# Mutating a minibinder against an Imm33-like domain-containing protein

The target is a bacterial Imm33-like domain-containing protein.

Target sequence: MGIKNEQIIICKKYNTEIYPVSDVSKIGVAENVKQTGLYPINGLRHRPKGDTNGWYIWAGENFSYDKNFFLPLHTFHLQIWRPEIIPFLTLPPGYRFLIGENGYEDVWFDELLLNDN

Starting binder sequence: NNEGIPEELMFKIVIGQLIRHISNLKKMAAESGDPKDLIKSVKRLEKELAKAQKEFAEFLKEEAKKQ

Computed backbone of the complex, before any changes:
């Protein structure tokens, strides 16, 4: 799985470098991401560790602080579940996105994601 | 296990996201000819923000007791 044109477009739009995601890397994904039509979709990227690519993704307005809220998933599965996430996956560590209904899109850098404390 | 996000960090992340999302929807509502759904969403998110802020304050209070 190489870099997609839609990923290049997003990184150019927000003036970021492209930080690739291996198709065998793991993403932390809340199960509610699977629910079609559930918005907003939130993503954030920490520094990658081990076999993870640093992404954590969840949907809706309900959030659990339980450590098991995010389950490891191979990146390939997101293409099937929610393809609208794919364009954002090459944003670098420290970046966040929010996808809403009717084309709502927000991308920003959050240095909090890169702090070790 | 290393699969989670530290709880304090996640509170900050969620609160920050809610503040930003509310601000953006308010700007959109100010520019909309029919802002009814946007205003409804803002009010819903403001309730979620207040809830998250209260829970974060309680979390910090409990963490201080462990010191």
């Amino acid at each position: 799985m190489g870099i997609k044109n839609e990923q290049i477009i997003i990184c150019k739009k927000y003036n970021t470098e492209i930080y690739p995601v291996s198709d065998v890397s793991k993403i932390g994904v809340a199960e509610n991401v699977k629910q079609t039509g559930l918005y907003p979709i939130n993503g954030l990227r920490h520094r990658p560790k081990g076999d993870t690519n640093g992404w954590y993704i969840w949907a809706g307005e309900n959030f659990s602080y339980d450590k098991n809220f995010f389950l490891p998933l191979h990146t390939f599965h997101l293409q099937i579940w929610r393809p609208e996430i794919i364009p954002f996956l090459t944003l670098p560590p420290g970046y966040r996105f929010l996808i809403g209904e009717n084309g709502y899109e927000d991308v920003w850098f959050d240095e909090l994601l890169l702090n070790d404390n | 296990n290393n699969e989670g996000i530290p709880e304090e960090l996640m509170f900050k992340i969620v609160i920050g996201q809610l503040i930003r999302h509310i601000s953006n929807l308010k700007k959109m509502a100010a520019e909309s000819g029919d802002p009814k759904d946007l205003i409804k969403s803002v009010k819903r998110l403001e309730k979620e923000l207040a809830k998250a802020q209260k829970e974060f304050a309680e979390f910090l209070k409990e963490e201080a007791k462990k010191q």

Every structure and every effect on binding described here is a computed prediction, not a measurement.

## Candidate 1: L to V at position 9, M to V at 10, V to R at 14

The starting binder is our template, the best design so far. Its L9 touches target L112, M10 lies among target W58, F63, Y65 and F70, and V14 meets F63. With these mutations, the binder's predicted hold loosens greatly.

The variant cannot be placed reliably on the target. Shortening two hydrophobic side chains and adding a charge probably suits this greasy surface poorly.

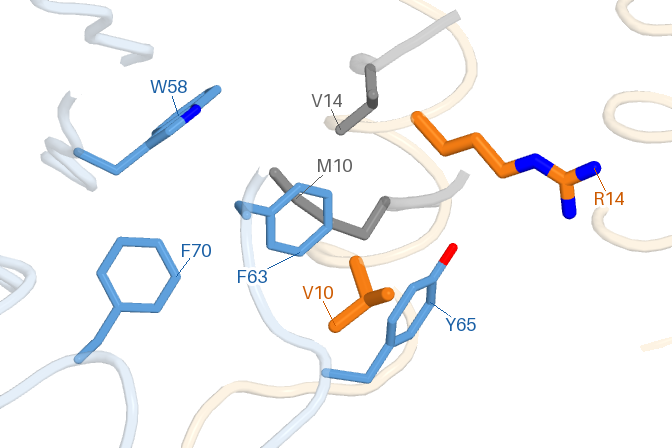
M to V at position 10 and V to R at 14 near target W58, F63, Y65 and F70, with old side chains gray, new ones orange and target residues blue. Only one of the repeated predictions is pictured each time, with dashes for its possible hydrogen bonds; the description keeps to bonds found in a majority of the models.

## Candidate 2: N to S at position 24

Binder N24 hydrogen-bonds to target Y104 and D106. With serine in place, the target is predicted to be engaged worse than by the template.

No trustworthy pose emerges, but this single mutation shows that the position matters. Serine is probably too short to bridge both partners.

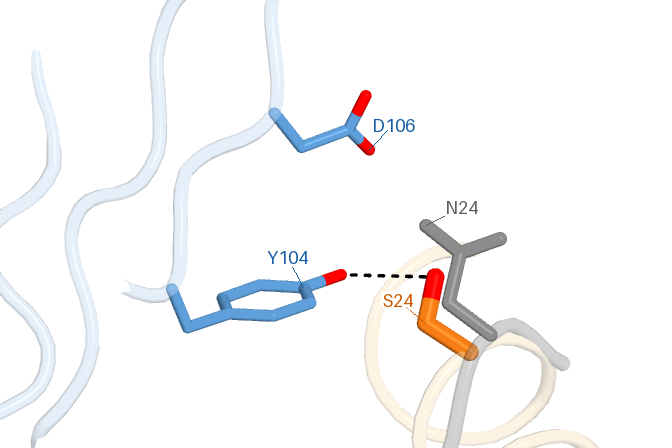
N to S at position 24, beside target Y104 and D106.

## Candidate 3: F to Y at position 11

Binder F11 rests against target Y65. Our model suggests that tyrosine does not appreciably affect recognition of the target.

The new ring also rests on Y65, and its hydroxyl apparently adds nothing useful. The template stays.

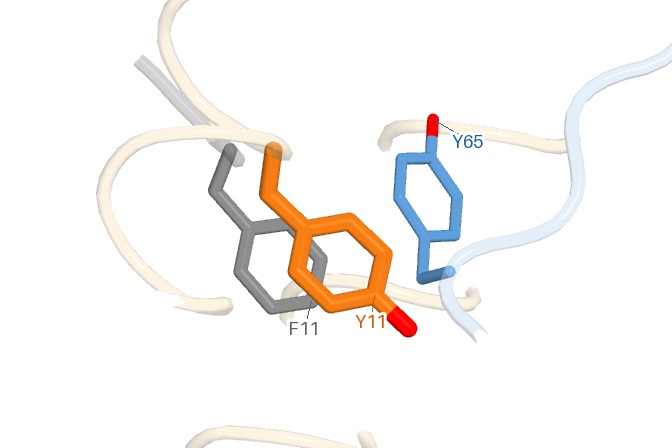
F to Y at position 11, beside target Y65.

## Candidate 4: F to H at position 11, I to L at 13

Binder F11 touches target Y65, while I13 meets target L44, W58 and R96. Judged against the template, the pair confers greatly improved predicted binding, and this becomes the new template.

H11 keeps the contact with Y65 and adds a hydrogen bond to it. L13 gives up W58 but reaches target L112 and L113, retaining the backbone hydrogen bond to R96. Leucine branches farther from the backbone than isoleucine, which may suit this hydrophobic patch. Either mutation could supply the gain.

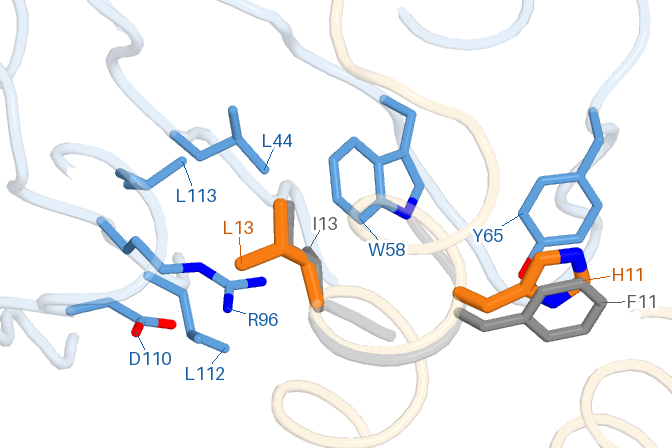
I to L at position 13 and F to H at 11, with target L44, Y65, R96, L112 and L113.

## Candidate 5: I to V at position 5, N to Y at 24

I5, in the binder's opening loop, touches target H46 and Y56; N24 bridges target Y104 and D106. In the model, this variant looks like a worse binder than the template.

The pose shifts, leaving V5 only grazing target N117. Y24 finds target P40, L98, G100 and the E101 backbone, but loses both original hydrogen bonds. The new contacts apparently fail to repay those losses.

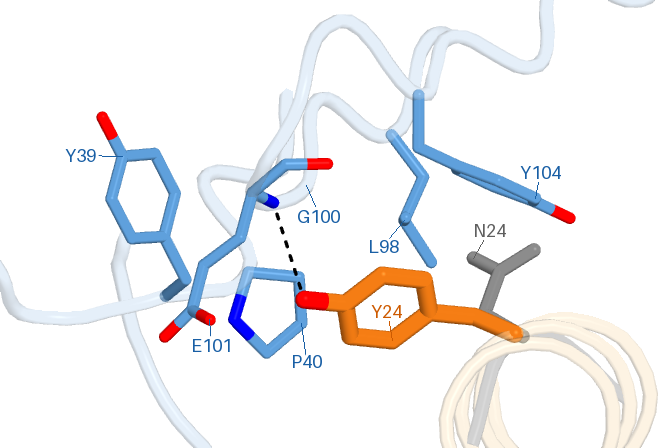
N to Y at position 24 near target P40, L98, E101 and Y104, with the old binder overlaid on the new pose.

## Candidate 6: E to G at position 7, L to H at 9, R to N at 44

On the binder's first helix, E7 touches target Y65 and L9 touches target L112. On the second, R44 forms a salt bridge with target E61. With these mutations, the computed hold loosens sharply.

G7 has no lasting contact, H9 sets a polar ring against L112, and N44 scarcely reaches E61. Each could plausibly contribute.

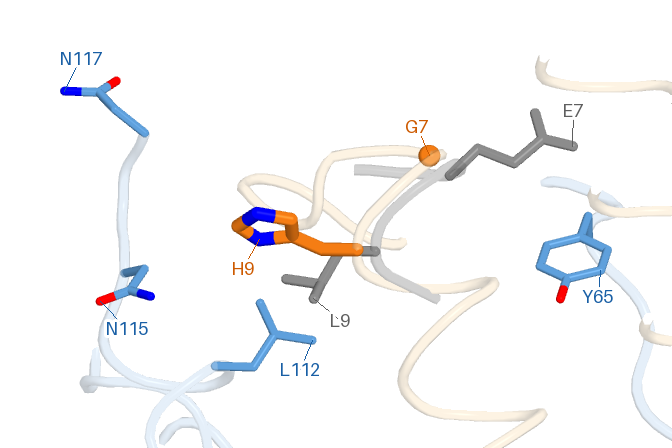
L to H at position 9 and E to G at 7, with target Y65 and L112.

## Candidate 7: E to F at position 3

E3, in the binder's loop, only brushes target K49 and Y56. With phenylalanine in place, the modelled target is engaged better than by the template, and the mutation is carried forward.

F3 nestles among target G28, T52, Y56, F70, L71 and P72, and its backbone hydrogen-bonds to Y56. The ring likely covers a largely nonpolar patch that charged glutamate cannot use.

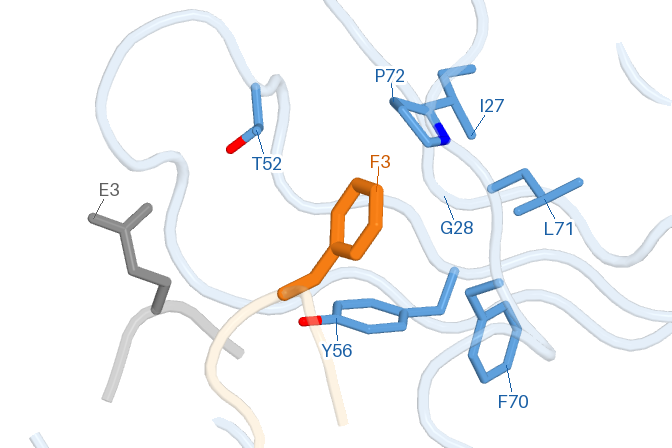
E to F at position 3 near target G28, T52, Y56, F70 and P72, with the old binder overlaid on the new pose.

## Candidate 8: F to I at position 3, Q to F at 17, N to E at 24

Binder F3 fills that patch, Q17 touches target N42 and W108, and N24 bonds to target Y104 and D106. Our model suggests that these mutations hinder recognition.

The binder shifts. I3 retains only Y56, and E24 loses both hydrogen bonds, perhaps disfavored by the acidic D106. F17 gains many neighbors, including target W58 and F63, but its own effect cannot be separated.

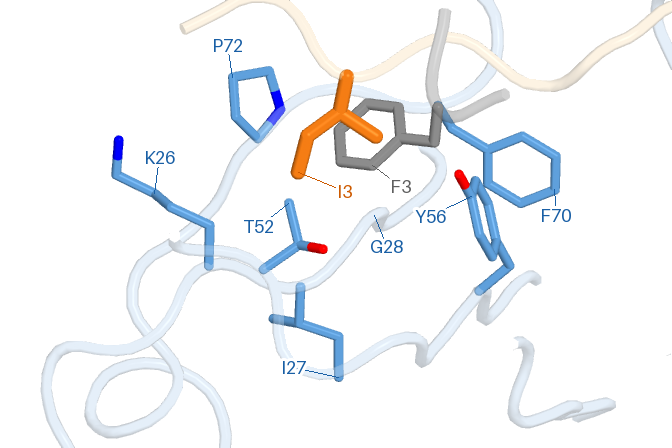
F to I at position 3, with target T52, Y56, F70 and P72.

## Candidate 9: E to F at position 7, R to Y at 44

Binder E7 leans on target Y65, and R44 pairs with target E61. Judged against the template, the two aromatic replacements confer diminished predicted binding.

Both rings touch the same partners as before, but tyrosine cannot form the salt bridge. That is a likely cost, though F7 may share responsibility.

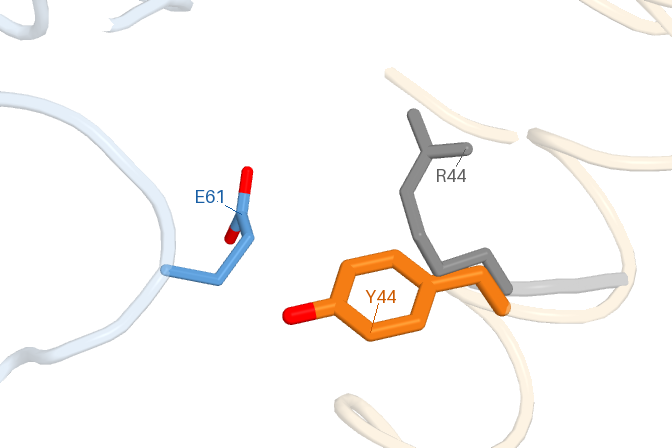
R to Y at position 44, beside target E61.

## Candidate 10: E to Q at position 7, I to L at 15, Q to G at 17

Binder E7 touches target Y65, I15 has no regular target partner, and Q17 meets target N42 and W108. This variant looks like a better binder in the prediction and becomes the template.

Q7 keeps Y65, L15 stays off the interface, and G17 just skims target R96 and L98. Nearby, binder R20 gains L98, and binder H21 gains target P40 and a hydrogen bond to Y104. Removing the side chain at 17 may let these neighbors settle, but no mutation is tested alone.

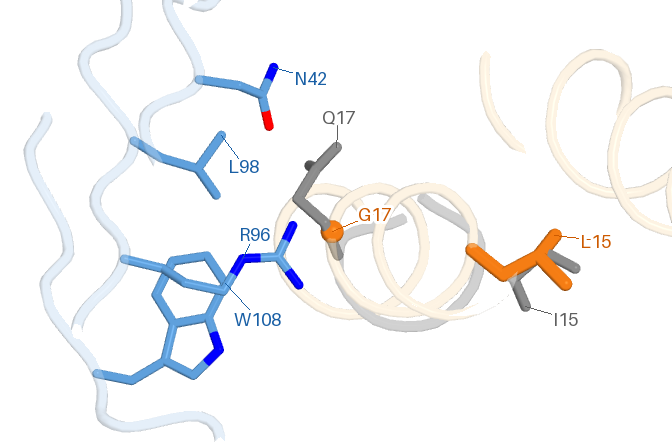
Q to G at position 17 and I to L at 15, with target N42, R96, L98 and W108.

## Candidate 11: N to I at position 2, I to K at 19, H to R at 21

Binder N2 grazes target Y56 and F70, I19 makes no lasting contact, and H21 engages target P40 and Y104. With these mutations, the predicted hold is essentially unchanged, and the template stays.

I2 and K19 remain peripheral. R21 trades histidine's partners for target L98 and a salt bridge with E61, apparently an even exchange.

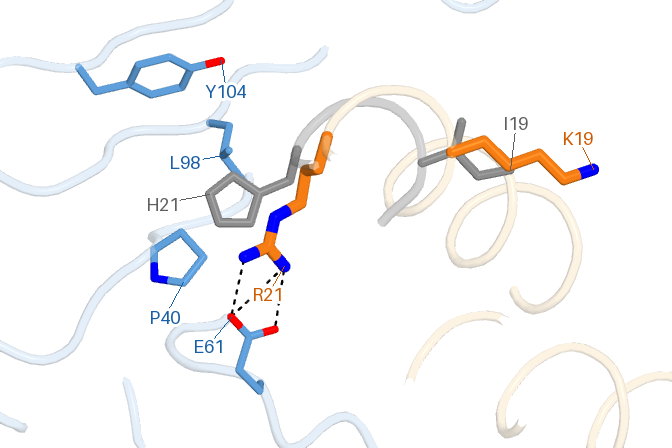
H to R at position 21 and I to K at 19, with target P40, E61, L98 and Y104.

## Candidate 12: H to R at position 21, S to E at 41

Binder H21 touches target P40 and Y104, while S41 has no consistent partner. With these mutations in place, the target is expected to be engaged about as well as by the template, so neither is kept.

R21 again pairs with target E61, while binder E41 brings a like charge close to it. Any repulsion seems small or offset.

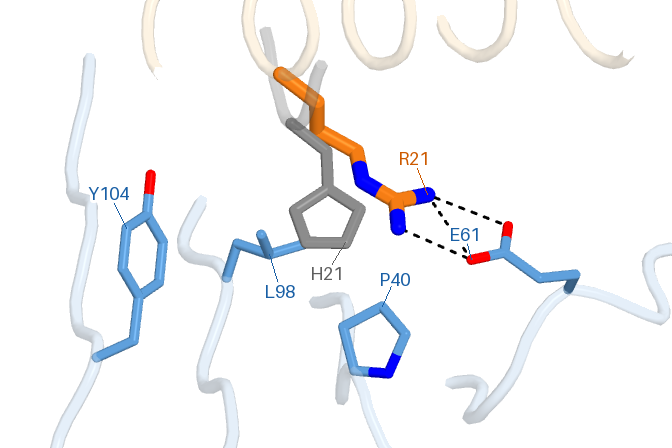
H to R at position 21, with target P40, E61, L98 and Y104.

## Candidate 13: L to Q at position 13, H to W at 21

Binder L13 sits among target L44, R96, L112 and L113, and H21 hydrogen-bonds to target Y104. Our model suggests that this pair severely hinders recognition.

Q13 keeps the backbone bond to R96 but loses L112, and placing its amide among leucines is probably costly. W21 touches Y104 without the hydrogen bond, which may add to the damage.

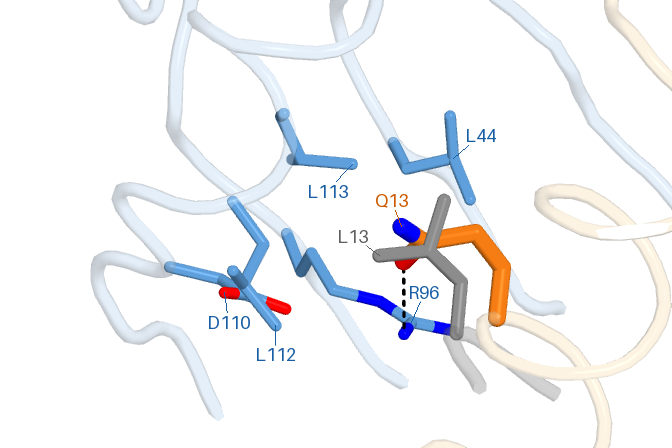
L to Q at position 13, with target L44, R96, L112 and L113.

## Candidate 14: G to S at position 4, L to I at 13, H to R at 21

Binder G4 brushes target H46 and Y56, L13 occupies the leucine patch, and H21 meets target P40 and Y104. Judged against the template, these mutations confer diminished computed binding.

S4 makes a backbone bond to Y56 as binder F3 loses its own. I13 misses target L112, and R21 pairs with target E61. Since R21 appears in two neutral candidates, suspicion falls on positions 4 and 13.

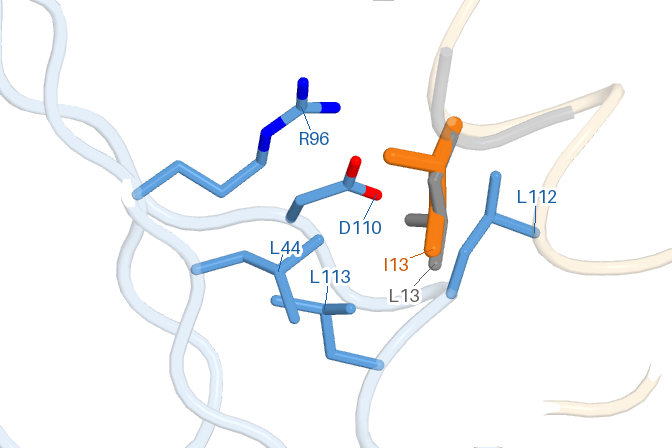
L to I at position 13, with target L44, R96, L112 and L113.

## Candidate 15: L to N at position 9, K to I at 12, L to M at 13

Binder L9 and L13 both press on target L112, which K12 only grazes. As modelled, this variant looks like a worse binder than the template.

All three new residues touch L112, so their contacts do not explain the decline. Polar N9 may suit that surface poorly, and farther along, binder N24 loses its bond to target Y104.

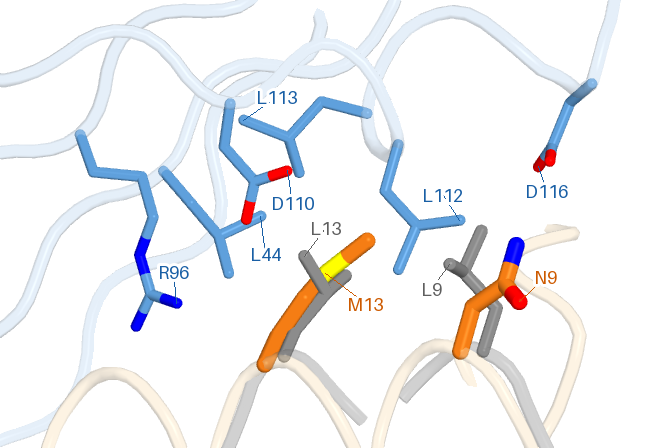
L to M at position 13 and L to N at 9, with target L44, L112 and L113.

## Candidate 16: G to W at position 4, M to V at 10, V to I at 14

Binder G4 skims target H46 and Y56, M10 spans target F63 and Y65, and V14 touches F63. With these mutations, the predicted hold loosens drastically.

W4 takes over binder F3's backbone bond to Y56, V10 loses F63, and I14 touches both F63 and Y65. Valine at 10 also features in candidate 1, suggesting that methionine's reach matters, though position 14 changes both times too.

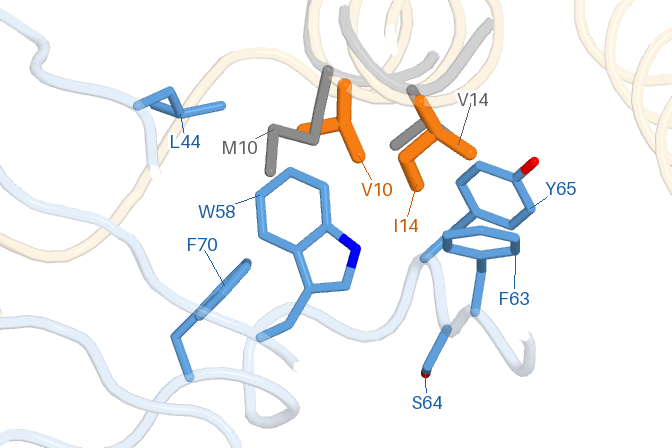
M to V at position 10 and V to I at 14, with target W58, F63, Y65 and F70.

## Candidate 17: L to F at position 9, R to Y at 44

Binder L9 rests on target L112, and R44 pairs with target E61. With both rings in place, the target is predicted to be engaged worse than by the template.

F9 leaves L112 for the polar target residues N115 and N117, and Y44 touches E61 without a salt bridge. Either loss could account for the result.

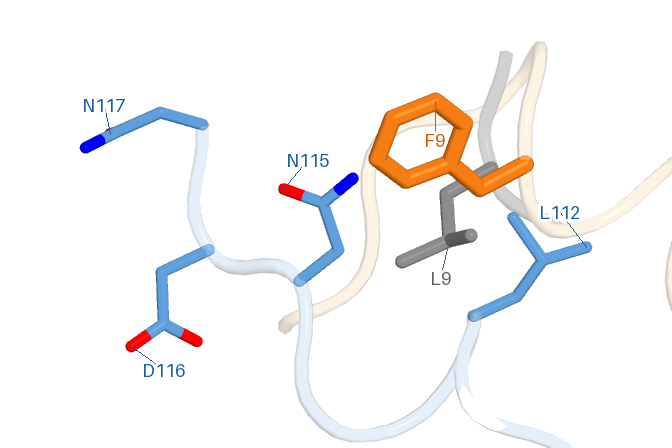
L to F at position 9, with target L112, N115 and N117.

## The final design

Candidate 10 is the best overall, with predicted binding far better than the start's. It carries E to F at position 3, E to Q at 7, F to H at 11, I to L at 13 and 15, and Q to G at 17.

Final sequence: NNFGIPQELMHKLVLGGLIRHISNLKKMAAESGDPKDLIKSVKRLEKELAKAQKEFAEFLKEEAKKQ

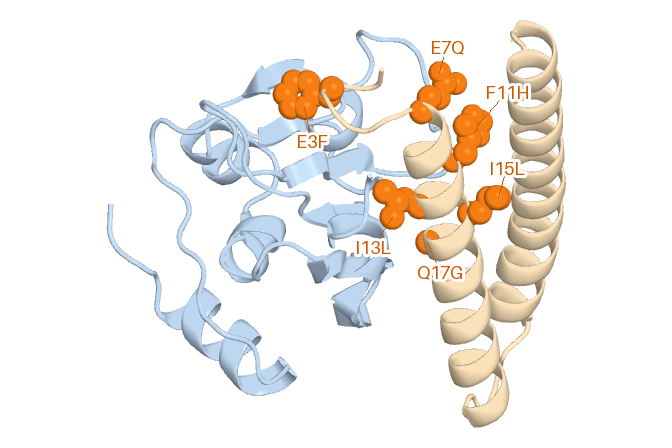
The final complex, with the target pale blue, the binder pale orange and side chains that differ from the start as orange spheres.

## What this target wants from a binder

The predictions most clearly favor phenylalanine at binder position 3, against target Y56, F70 and P72, and asparagine at 24, bridging target Y104 and D106. Single mutations support both.

Combined mutations more tentatively favor leucines at binder positions 9 and 13 against target L112, methionine at 10 and valine at 14 against target F63, histidine at 11 bonding to target Y65, and arginine at 44 opposite target E61. Glycine fits at 17, and position 21 appears to accept histidine or arginine.

The predictions argue against polar residues at 9 and 13, shortening residue 10, and trading the hydrogen bonds at 24 or the salt bridge at 44 for a bulky ring.